Designing a minibinder against a rubrerythrin diiron-binding domain

How can a small helical protein hold a surface where greasy side chains lie among acids, lysines and glutamines? Covering nonpolar atoms pays, but stripping water from a charged group is costly unless a partner replaces it. This is the problem posed by a helical face of the rubrerythrin diiron-binding domain-containing protein from Desulfomonile tiedjei. All structures and outcomes here are computed, and none comes from an assay.

Target sequence: MAGEAGRPERMLAAALEKEEQGRNFYREAAEKCSVAPGKELFSTLVIEEEIHIKRIRQISESLQAGNPWTEDWKALKGTNENLRNLMQDRIRLLGPEARAAKGDLDVVEIGIQMEQGSILFYEDELKKASDPLEIEFIKKMIAEEHTHFASLEDLKLFLTDPKSWYIEKEKPSLDGA

Starting binder, two helices in 63 residues: DDDEDIREALRELRELGRLRRYIRRQLRESDGEDSDELEEEYDEAAEEQSELIRALFEAFRNQ

Structure prediction before any mutation:
């Protein structure tokens, strides 16, 4: 029990460091990115990381005060369902002849690697979690990190091969069989 | 140059990610003595990825 009581706090401290690193990176990326959809994606990801930071702090403060795992973090909603649609709409405005500026691809790839690292981190912590409330929190964070990863991969495809991006996005989605 | 260094570090990050996923698969299938060695390799790869991401961010910030 003592190890379990200490582990969630250590997980939250490590998660906070990762989320703050991501927020700081995306802030810099938004400032430096040369294409409007990239600037908008990175600016939105700053907001998403701020929400993650606030959730982690709420839970950490509750545990430090001797309380159980709070559910108050659920009121802190991200924009993850709208993120992909927003990006697709912005990219459509540019058209398939748009060109990436020098360096934008490297920045997107760094973001992709950061999101993948966060997914692996939370998945590893999920295996260790036994409190249903902790499990629910970690699963939500994983789902949102996957959305971030997918949006960055989508931007990468557009920047590297915009014609393939338009072909892929214009195909109707088939049944999930 | 700096662009080549960034791309080299990104290639290494991708290799480390593949290594971590491979080790995870081996840990799920392992029932023996190799488990401690695999966990150590996994932790080392995770630490190396963290260091490379931090270095990449610093390089990006200084451009």
């Amino acid at each position: 029990m003592a190890g379990e009581a200490g582990r969630p706090e250590r997980m939250l401290a490590a998660a906070l460091e990762k989320e703050e690193q991501g927020r700081n990176f995306y802030r810099e990326a938004a400032e430096k990115c040369s294409v409007a959809p990239g600037k908008e994606l990175f600016s939105t990801l700053v907001i998403e990381e701020e929400i993650h930071i606030k959730r982690i702090r709420q839970i950490s403060e509750s545990l430090q005060a001797g309380n159980p795992w709070t559910e108050d973090w659920k009121a802190l909603k991200g924009t993850n369902e709208n993120l992909r649609n927003l990006m697709q709409d912005r990219i459509r405005l540019l058209g398939p002849e748009a060109r990436a500026a020098k360096g934008d691809l490297d920045v997107v790839e760094i973001g992709i690697q950061m999101e993948q690292g966060s997914i692996l981190f939370y998945e590893d912590e999920l295996k260790k979690a036994s409190d249903p409330l902790e499990i629910e929190f970690i699963k939500k964070m994983i789902a949102e990190e996957h959305t971030h990863f997918a949006s960055l991969e989508d931007l990468k495809l557009f920047l590297t091969d915009p014609k393939s991006w338009y072909i892929e996005k214009e195909k109707p989605s088939l049944d999930g069989a | 140059d700096d662009d080549e260094d960034i791309r080299e570090a990104l290639r290494e990050l991708r290799e480390l990610g593949r290594l971590r996923r491979y080790i995870r698969r081996q840990l799920r299938e392992s029932d023996g003595e190799d488990s401690d060695e695999l966990e150590e390799e996994y932790d080392e790869a995770a630490e190396e990825q963290s260091e490379l991401i931090r270095a990449l961010f610093e390089a990006f910030r200084n451009q």

Each round mutates the binder and compares it with the baseline, the best design so far.

1. Problem: Binder L13 lies against target Q113, and S35 has no steady partner. Explain whether the L13->E, S35->R variant gains or loses predicted affinity. Solution: It gains predicted affinity and becomes the baseline. E13 still meets Q113, while R35 stays off the target. Binder I53 now reaches Q113, and Q63 forms a backbone hydrogen bond with target K32. Glutamate may suit a polar neighbour, but neither mutation is tested alone.

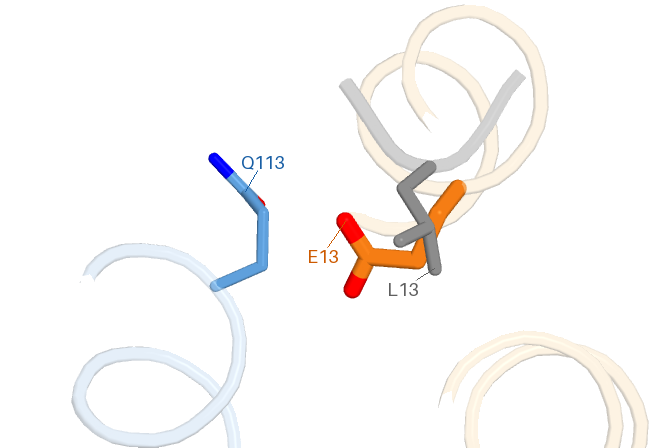
L13->E beside target Q113, with the old side chain gray, the new one orange and target residues blue. In every panel, a dashed line is a polar contact in that particular model; a bond that most other predictions lack is treated as absent in the text.

2. Problem: Binder D3 sits near the like-charged target D106, R14 pairs with target E109, F57 covers target N24, F25 and E28, and N62 is free. Do D3->E, R14->L, F57->K and N62->H leave predicted affinity intact? Solution: No, it drops sharply, and no reliable complex emerges. Removing a salt bridge and bringing charge to a nonpolar patch are both plausible causes.

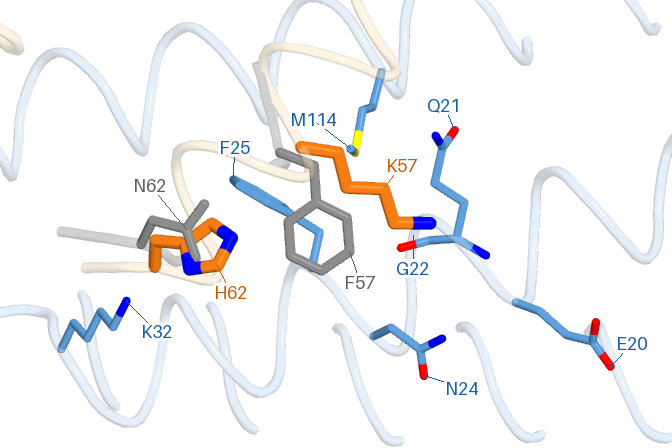
F57->K and N62->H overlaid on the earlier pose, near target N24, F25, K32 and M114.

3. Problem: Binder L10 touches target E109 and I110, and R24 bonds to target E123, D124 and the L120 backbone. Binder F57 and F60 share target F25 and E28. Assess whether L10->H, R24->M, F57->Y and F60->D damage binding. Solution: They do; predicted binding suffers badly, and the binder's placement is uncertain. Methionine cannot form salt bridges, and aspartate would probably repel target E28, though the blame cannot be divided.

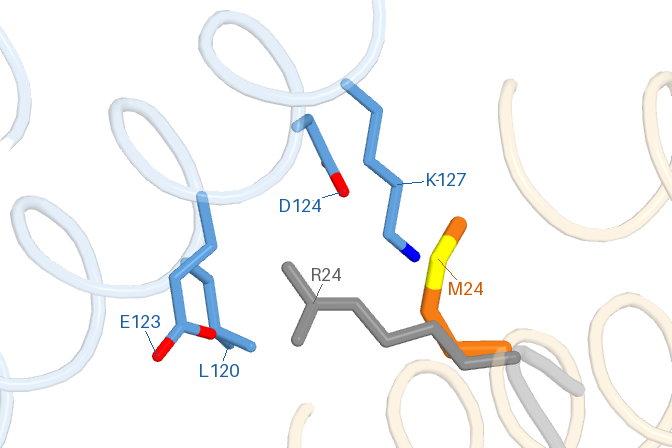
R24->M overlaid on the earlier pose, with target L120, E123, D124 and K127.

4. Problem: Binder R21 grazes target Q116 and L120, while R61 leans on target E28 and makes a backbone hydrogen bond with K32. Explain whether R21->N with R61->N gains or loses affinity. Solution: Predicted affinity falls steeply, with no dependable binding mode. Losing reach and positive charge beside an acidic surface may matter, but the modest original contacts hardly explain so large a fall.

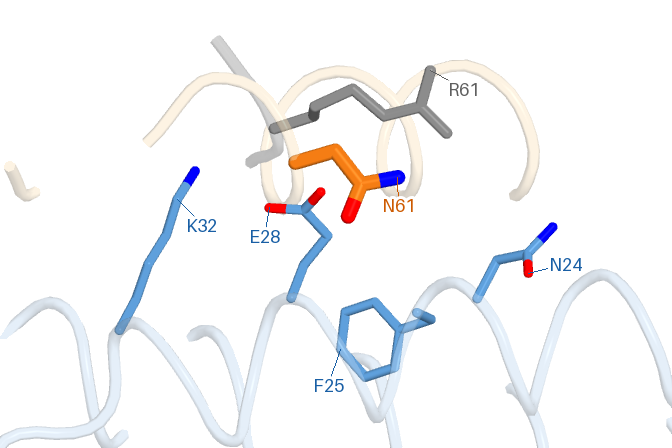
R61->N overlaid on the earlier pose, near target E28 and K32.

5. Problem: Binder F57 rests on target N24, F25 and E28, and R61 contacts target E28 and K32. Do F57->L and R61->S leave affinity intact? Solution: No, predicted affinity drops a long way. L57 shifts to target Q21, F25 and M114, S61 hydrogen-bonds to E28, and binder R24 loses its bond to the target L120 backbone. The smaller side chains may seat this baseline less securely.

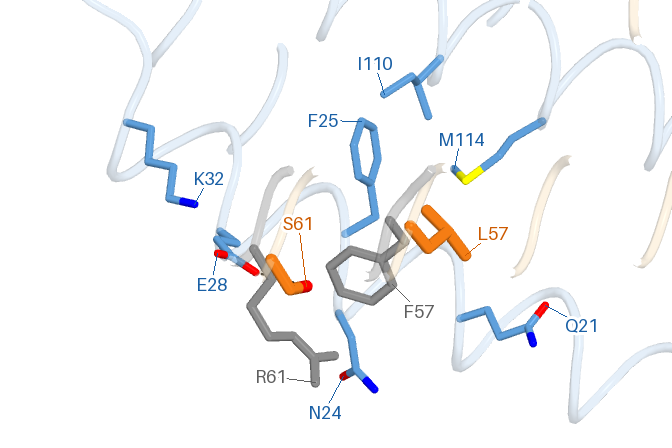
F57->L and R61->S near target Q21, F25, E28 and M114.

6. Problem: Binder F57 and F60 flank target F25, with F60 also reaching target E28, A29, K32 and V107. Assess whether F57->A and F60->N damage binding. Solution: They do; predicted binding suffers severely, and no convincing arrangement is found. Removing both rings probably leaves too little nonpolar surface to cover this patch.

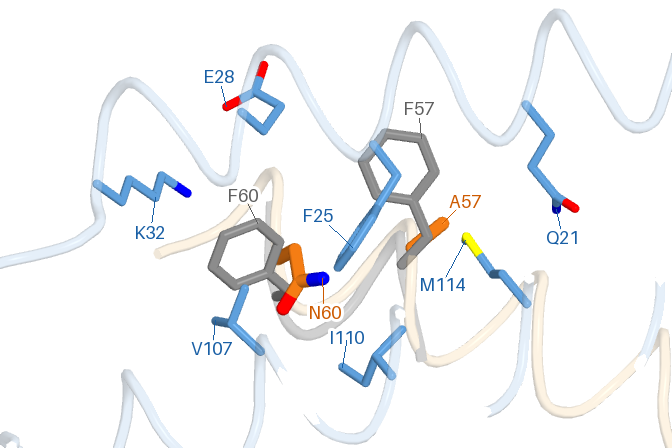
F57->A and F60->N overlaid on the earlier pose, around target F25, E28 and V107.

7. Problem: Binder R21 skims target Q116 and L120, I53 meets target Q113 and M114, R54 brushes target Q21, and F60 sits by target F25 and V107. Explain whether R21->A, I53->F, R54->Y and F60->Y together gain or lose affinity. Solution: They lose much predicted affinity, leaving the docking unresolved. Extra bulk at 53 or a buried hydroxyl at 60 could disrupt the fit.

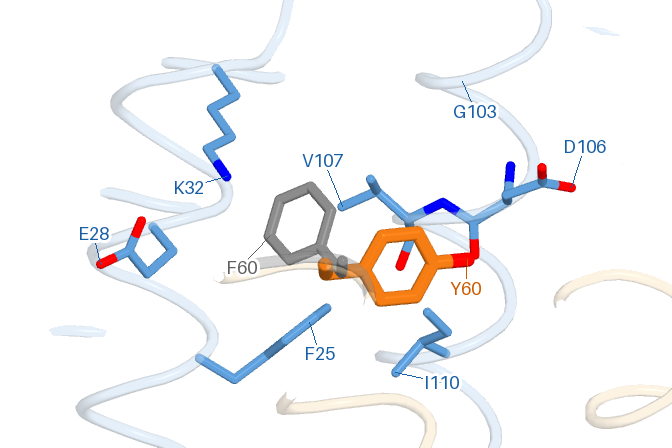
F60->Y overlaid on the earlier pose, among target F25, K32, V107 and I110.

8. Problem: Neither binder E44 nor S50 contacts the target steadily. Do E44->A and S50->D leave affinity intact? Solution: Predicted affinity actually increases, and both mutations enter the baseline. D50 forms a salt bridge with target K18, A44 remains free, and binder Q63 loses its bond to target K32. The new charge pair is the likeliest reason, although helix-friendly alanine may contribute.

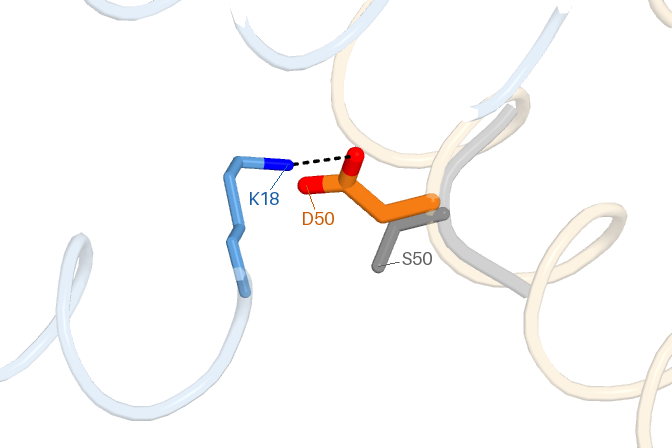
S50->D beside target K18.

9. Problem: Binder D3 is near the acidic target D106, Q49 grazes target L120, and binder R28 and E37 have no steady partners. Assess whether D3->R, R28->E, E37->R and Q49->F damage binding. Solution: They don't; predicted binding improves, and all are carried forward. F49 lies over target G117, where the missing side chain leaves room for a ring. R3 lightly meets target K102, G103 and D106, binder E28 brushes target K127, and R37 stays free. Binder R21 gains a hydrogen bond to target Q116, and R61 a salt bridge to target E28. Better packing and less repulsion may both help.

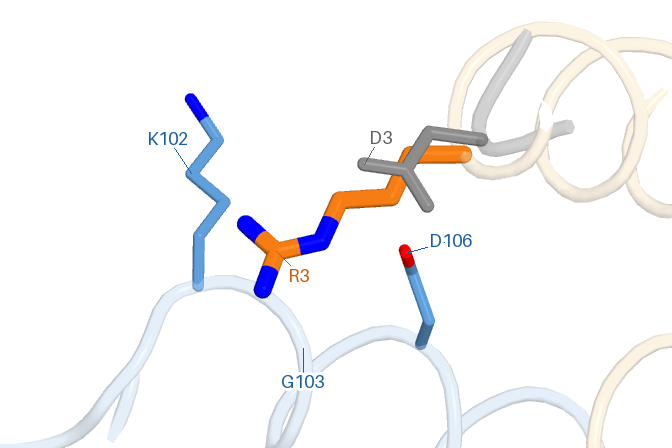
D3->R near target K102, G103 and D106.

10. Problem: Binder R24 engages target L120, E123 and D124, E40 is free, F49 covers target G117, and F57 spans target N24, F25, E28 and M114. Explain whether R24->S, E40->R, F49->Q and F57->L gain or lose affinity. Solution: They lose predicted affinity heavily. S24 only grazes target K127, Q49 only grazes L120, R40 is free, and L57 meets Q21, F25 and M114. Binder I6, R21 and I53 also shed contacts, while R14 gains target Q113. The lost R24 bonds and F49 ring are the likeliest causes.

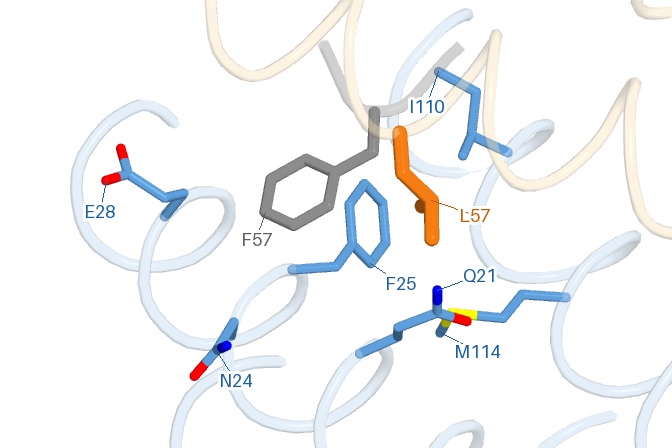
F57->L near target Q21, F25 and M114.

11. Problem: Binder L10 lies on target E109 and I110, while R20 touches target L120 and pairs with D124. Do L10->M and R20->M leave affinity intact? Solution: No, predicted affinity drops greatly. M10 trades I110 for D106, and M20 keeps L120 but loses the salt bridge. Methionine seems to preserve bulk without the particular fit or charge, and either loss could dominate.

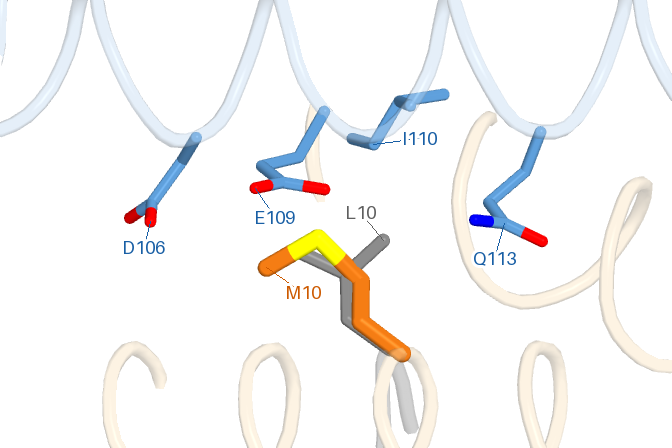
L10->M near target D106, E109 and I110.

12. Problem: Binder G17 makes no steady contact, and L56 touches target I110. Assess whether G17->V and L56->I damage binding. Solution: They don't; predicted binding is stable, and the baseline stays. V17 reaches target Q116 and L120, and binder I56 and F60 both meet I110. However, binder I6 leaves target D106 and R61 loses its salt bridge, so gains and losses may cancel.

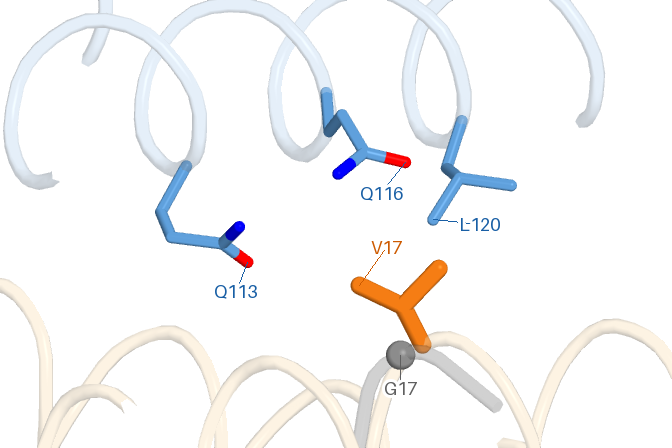
G17->V beside target Q116 and L120.

13. Problem: Binder F57 spans target N24, F25, E28 and M114, and R61 now pairs with target E28. Explain whether F57->L with R61->S gains or loses affinity on this baseline. Solution: Neither; predicted affinity is conserved, and the baseline is retained. As in round 5, L57 meets target Q21, F25 and M114, and S61 hydrogen-bonds to E28. That round's large penalty disappears, perhaps because the mutations adopted since then support the interface elsewhere.

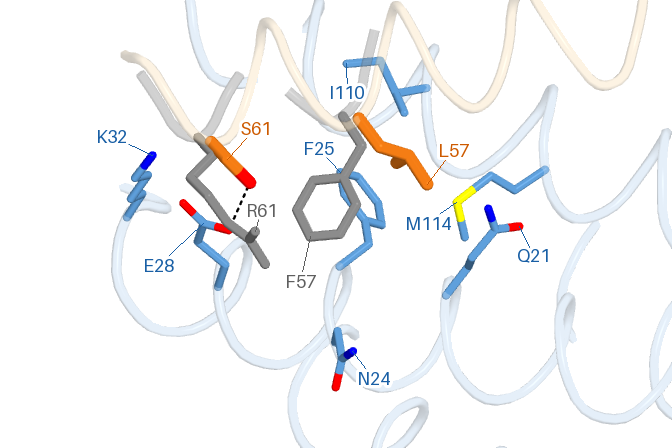
F57->L and R61->S with target Q21, F25, E28 and M114.

14. Problem: Binder E13 touches target Q113, and Q63 skims target K32. Do E13->A and Q63->L leave affinity intact? Solution: Yes, predicted affinity is intact, though the baseline is not replaced. A13 and L63 keep those contacts, while binder I6 loses target D106 and R61 its salt bridge. Position 13 apparently does not need glutamate.

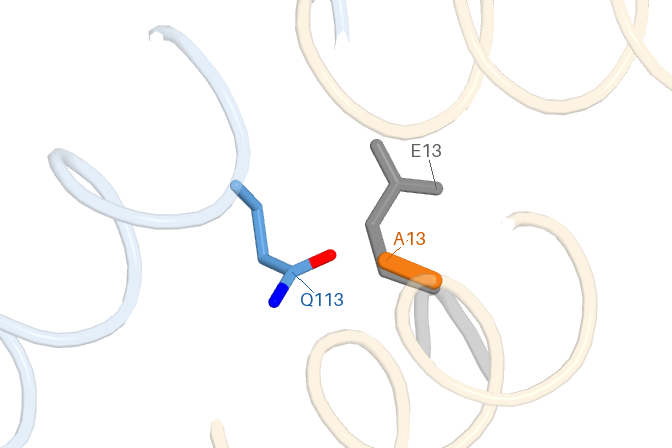
E13->A beside target Q113.

15. Problem: Binder R21 hydrogen-bonds to target Q116, and F57 fits among target N24, F25, E28 and M114. Assess whether R21->N and F57->W damage binding. Solution: They do; predicted binding suffers. N21 merely brushes Q116 and L120, while W57 meets target Q21, N24 and F25 but gives up E28 and M114. Asparagine is probably too short, and tryptophan may be too broad.

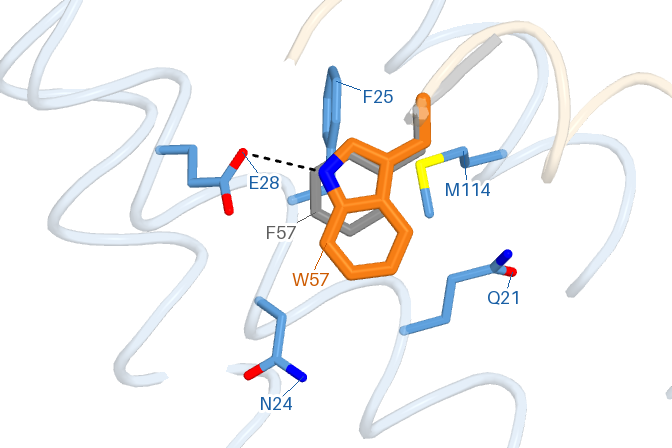
F57->W among target Q21, N24, F25, E28 and M114.

16. Problem: Binder R14 pairs with target E109, and F49 covers target G117. Explain whether R14->M with F49->Y gains or loses affinity. Solution: It loses predicted affinity. Y49 keeps G117 and hydrogen-bonds to target Q113, including its backbone, but M14 only skims E109 and Q113. Binder R21 loses its hydrogen bond and R61 its salt bridge. The new bonds seemingly fail to repay those lost.

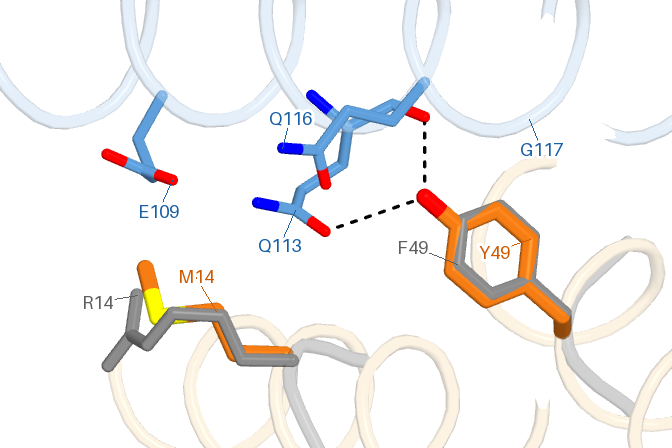
F49->Y and R14->M near target E109, Q113 and G117.

17. Problem: Binder R20 pairs with target D124, R21 bonds to target Q116, and F57 and F60 cover the patch around target F25. Do R20->H, R21->N, F57->Y and F60->N leave affinity intact? Solution: No, predicted affinity plunges. H20 keeps only target L120, N21 loses the hydrogen bond, Y57 retains just F25, and N60 meets only I110. Binder R61 loses its bond to target K32, although F49 gains Q116. Polar and nonpolar anchors probably weaken together.

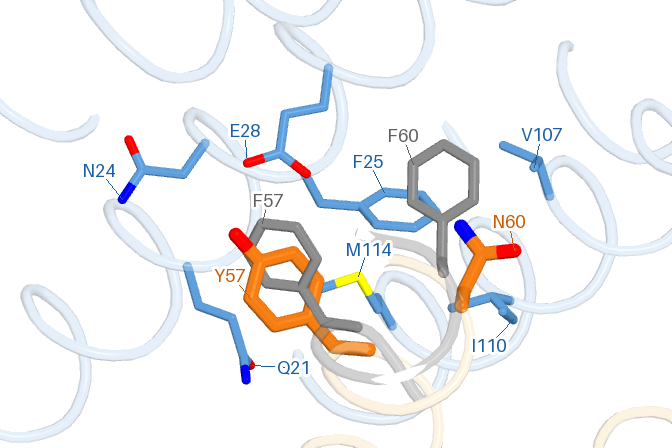
F57->Y and F60->N near target F25, V107 and I110.

18. Problem: Binder E29 has no steady partner, and F49 rests on target G117. Assess whether E29->R and F49->E damage binding. Solution: They do; predicted binding suffers greatly. Neither new residue holds the target, and binder R21, I53 and R61 each lose an interaction. Position 49 is the likelier cause, since glutamate prefers water and cannot supply the ring's flat surface.

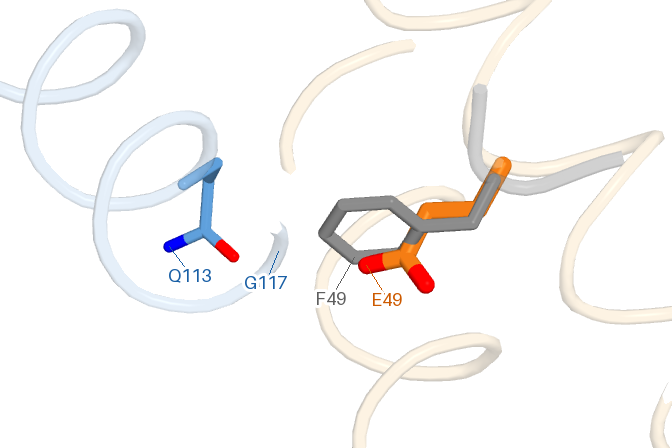
F49->E near target Q113 and G117.

19. Problem: Binder I6 touches target D106, R14 pairs with target E109, R24 with target E123 and D124, and L56 meets target I110. Explain whether I6->R, R14->Q, R24->Y and L56->Y gain or lose affinity. Solution: They lose a great deal of predicted affinity, and no trustworthy complex forms. Neutral residues at 14 and 24 forfeit salt bridges, and tyrosine may crowd I110.

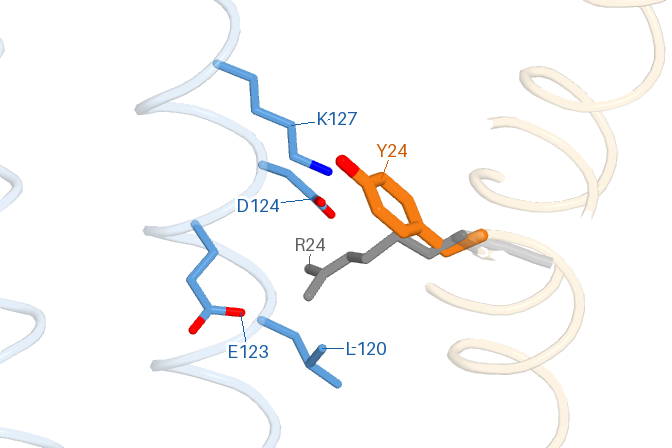
R24->Y overlaid on the earlier pose, with target L120, E123, D124 and K127.

The best design comes from round 9 and carries D3->R, L13->E, R28->E, S35->R, E37->R, E44->A, Q49->F and S50->D. Its interface is confidently modelled, and its predicted binding is far better than the starting binder's.

Final sequence: DDREDIREALREERELGRLRRYIRRQLEESDGEDRDRLEEEYDAAAEEFDELIRALFEAFRNQ

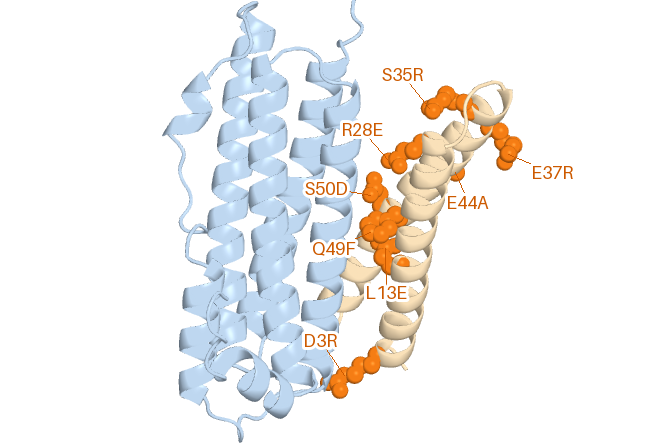
The final complex, with the target pale blue, the binder pale orange and side chains that differ from the start as orange spheres.

What does this target want from a binder? The predictions favor a nonpolar centre: binder F60 and F57 around target F25, L10 and L56 against target I110, I53 by target M114, and a ring at 49 over target G117. Around it they favor matched polar groups: binder R7 with target D106, R14 with E109, R20 and R24 with the E123 and D124 pair, R21 with Q116, and an acid at 50 with K18.

Binder positions 13, 17 and 63 appear tolerant, as does isoleucine at 56. Leucine at 57 with serine at 61 is tolerated only on the later baseline. The predictions argue against charged or small polar residues at 49, 57 and 60, and against removing the arginines at 14, 20, 21 and 24. Because mutations always come in groups here, each single-position preference remains an inference.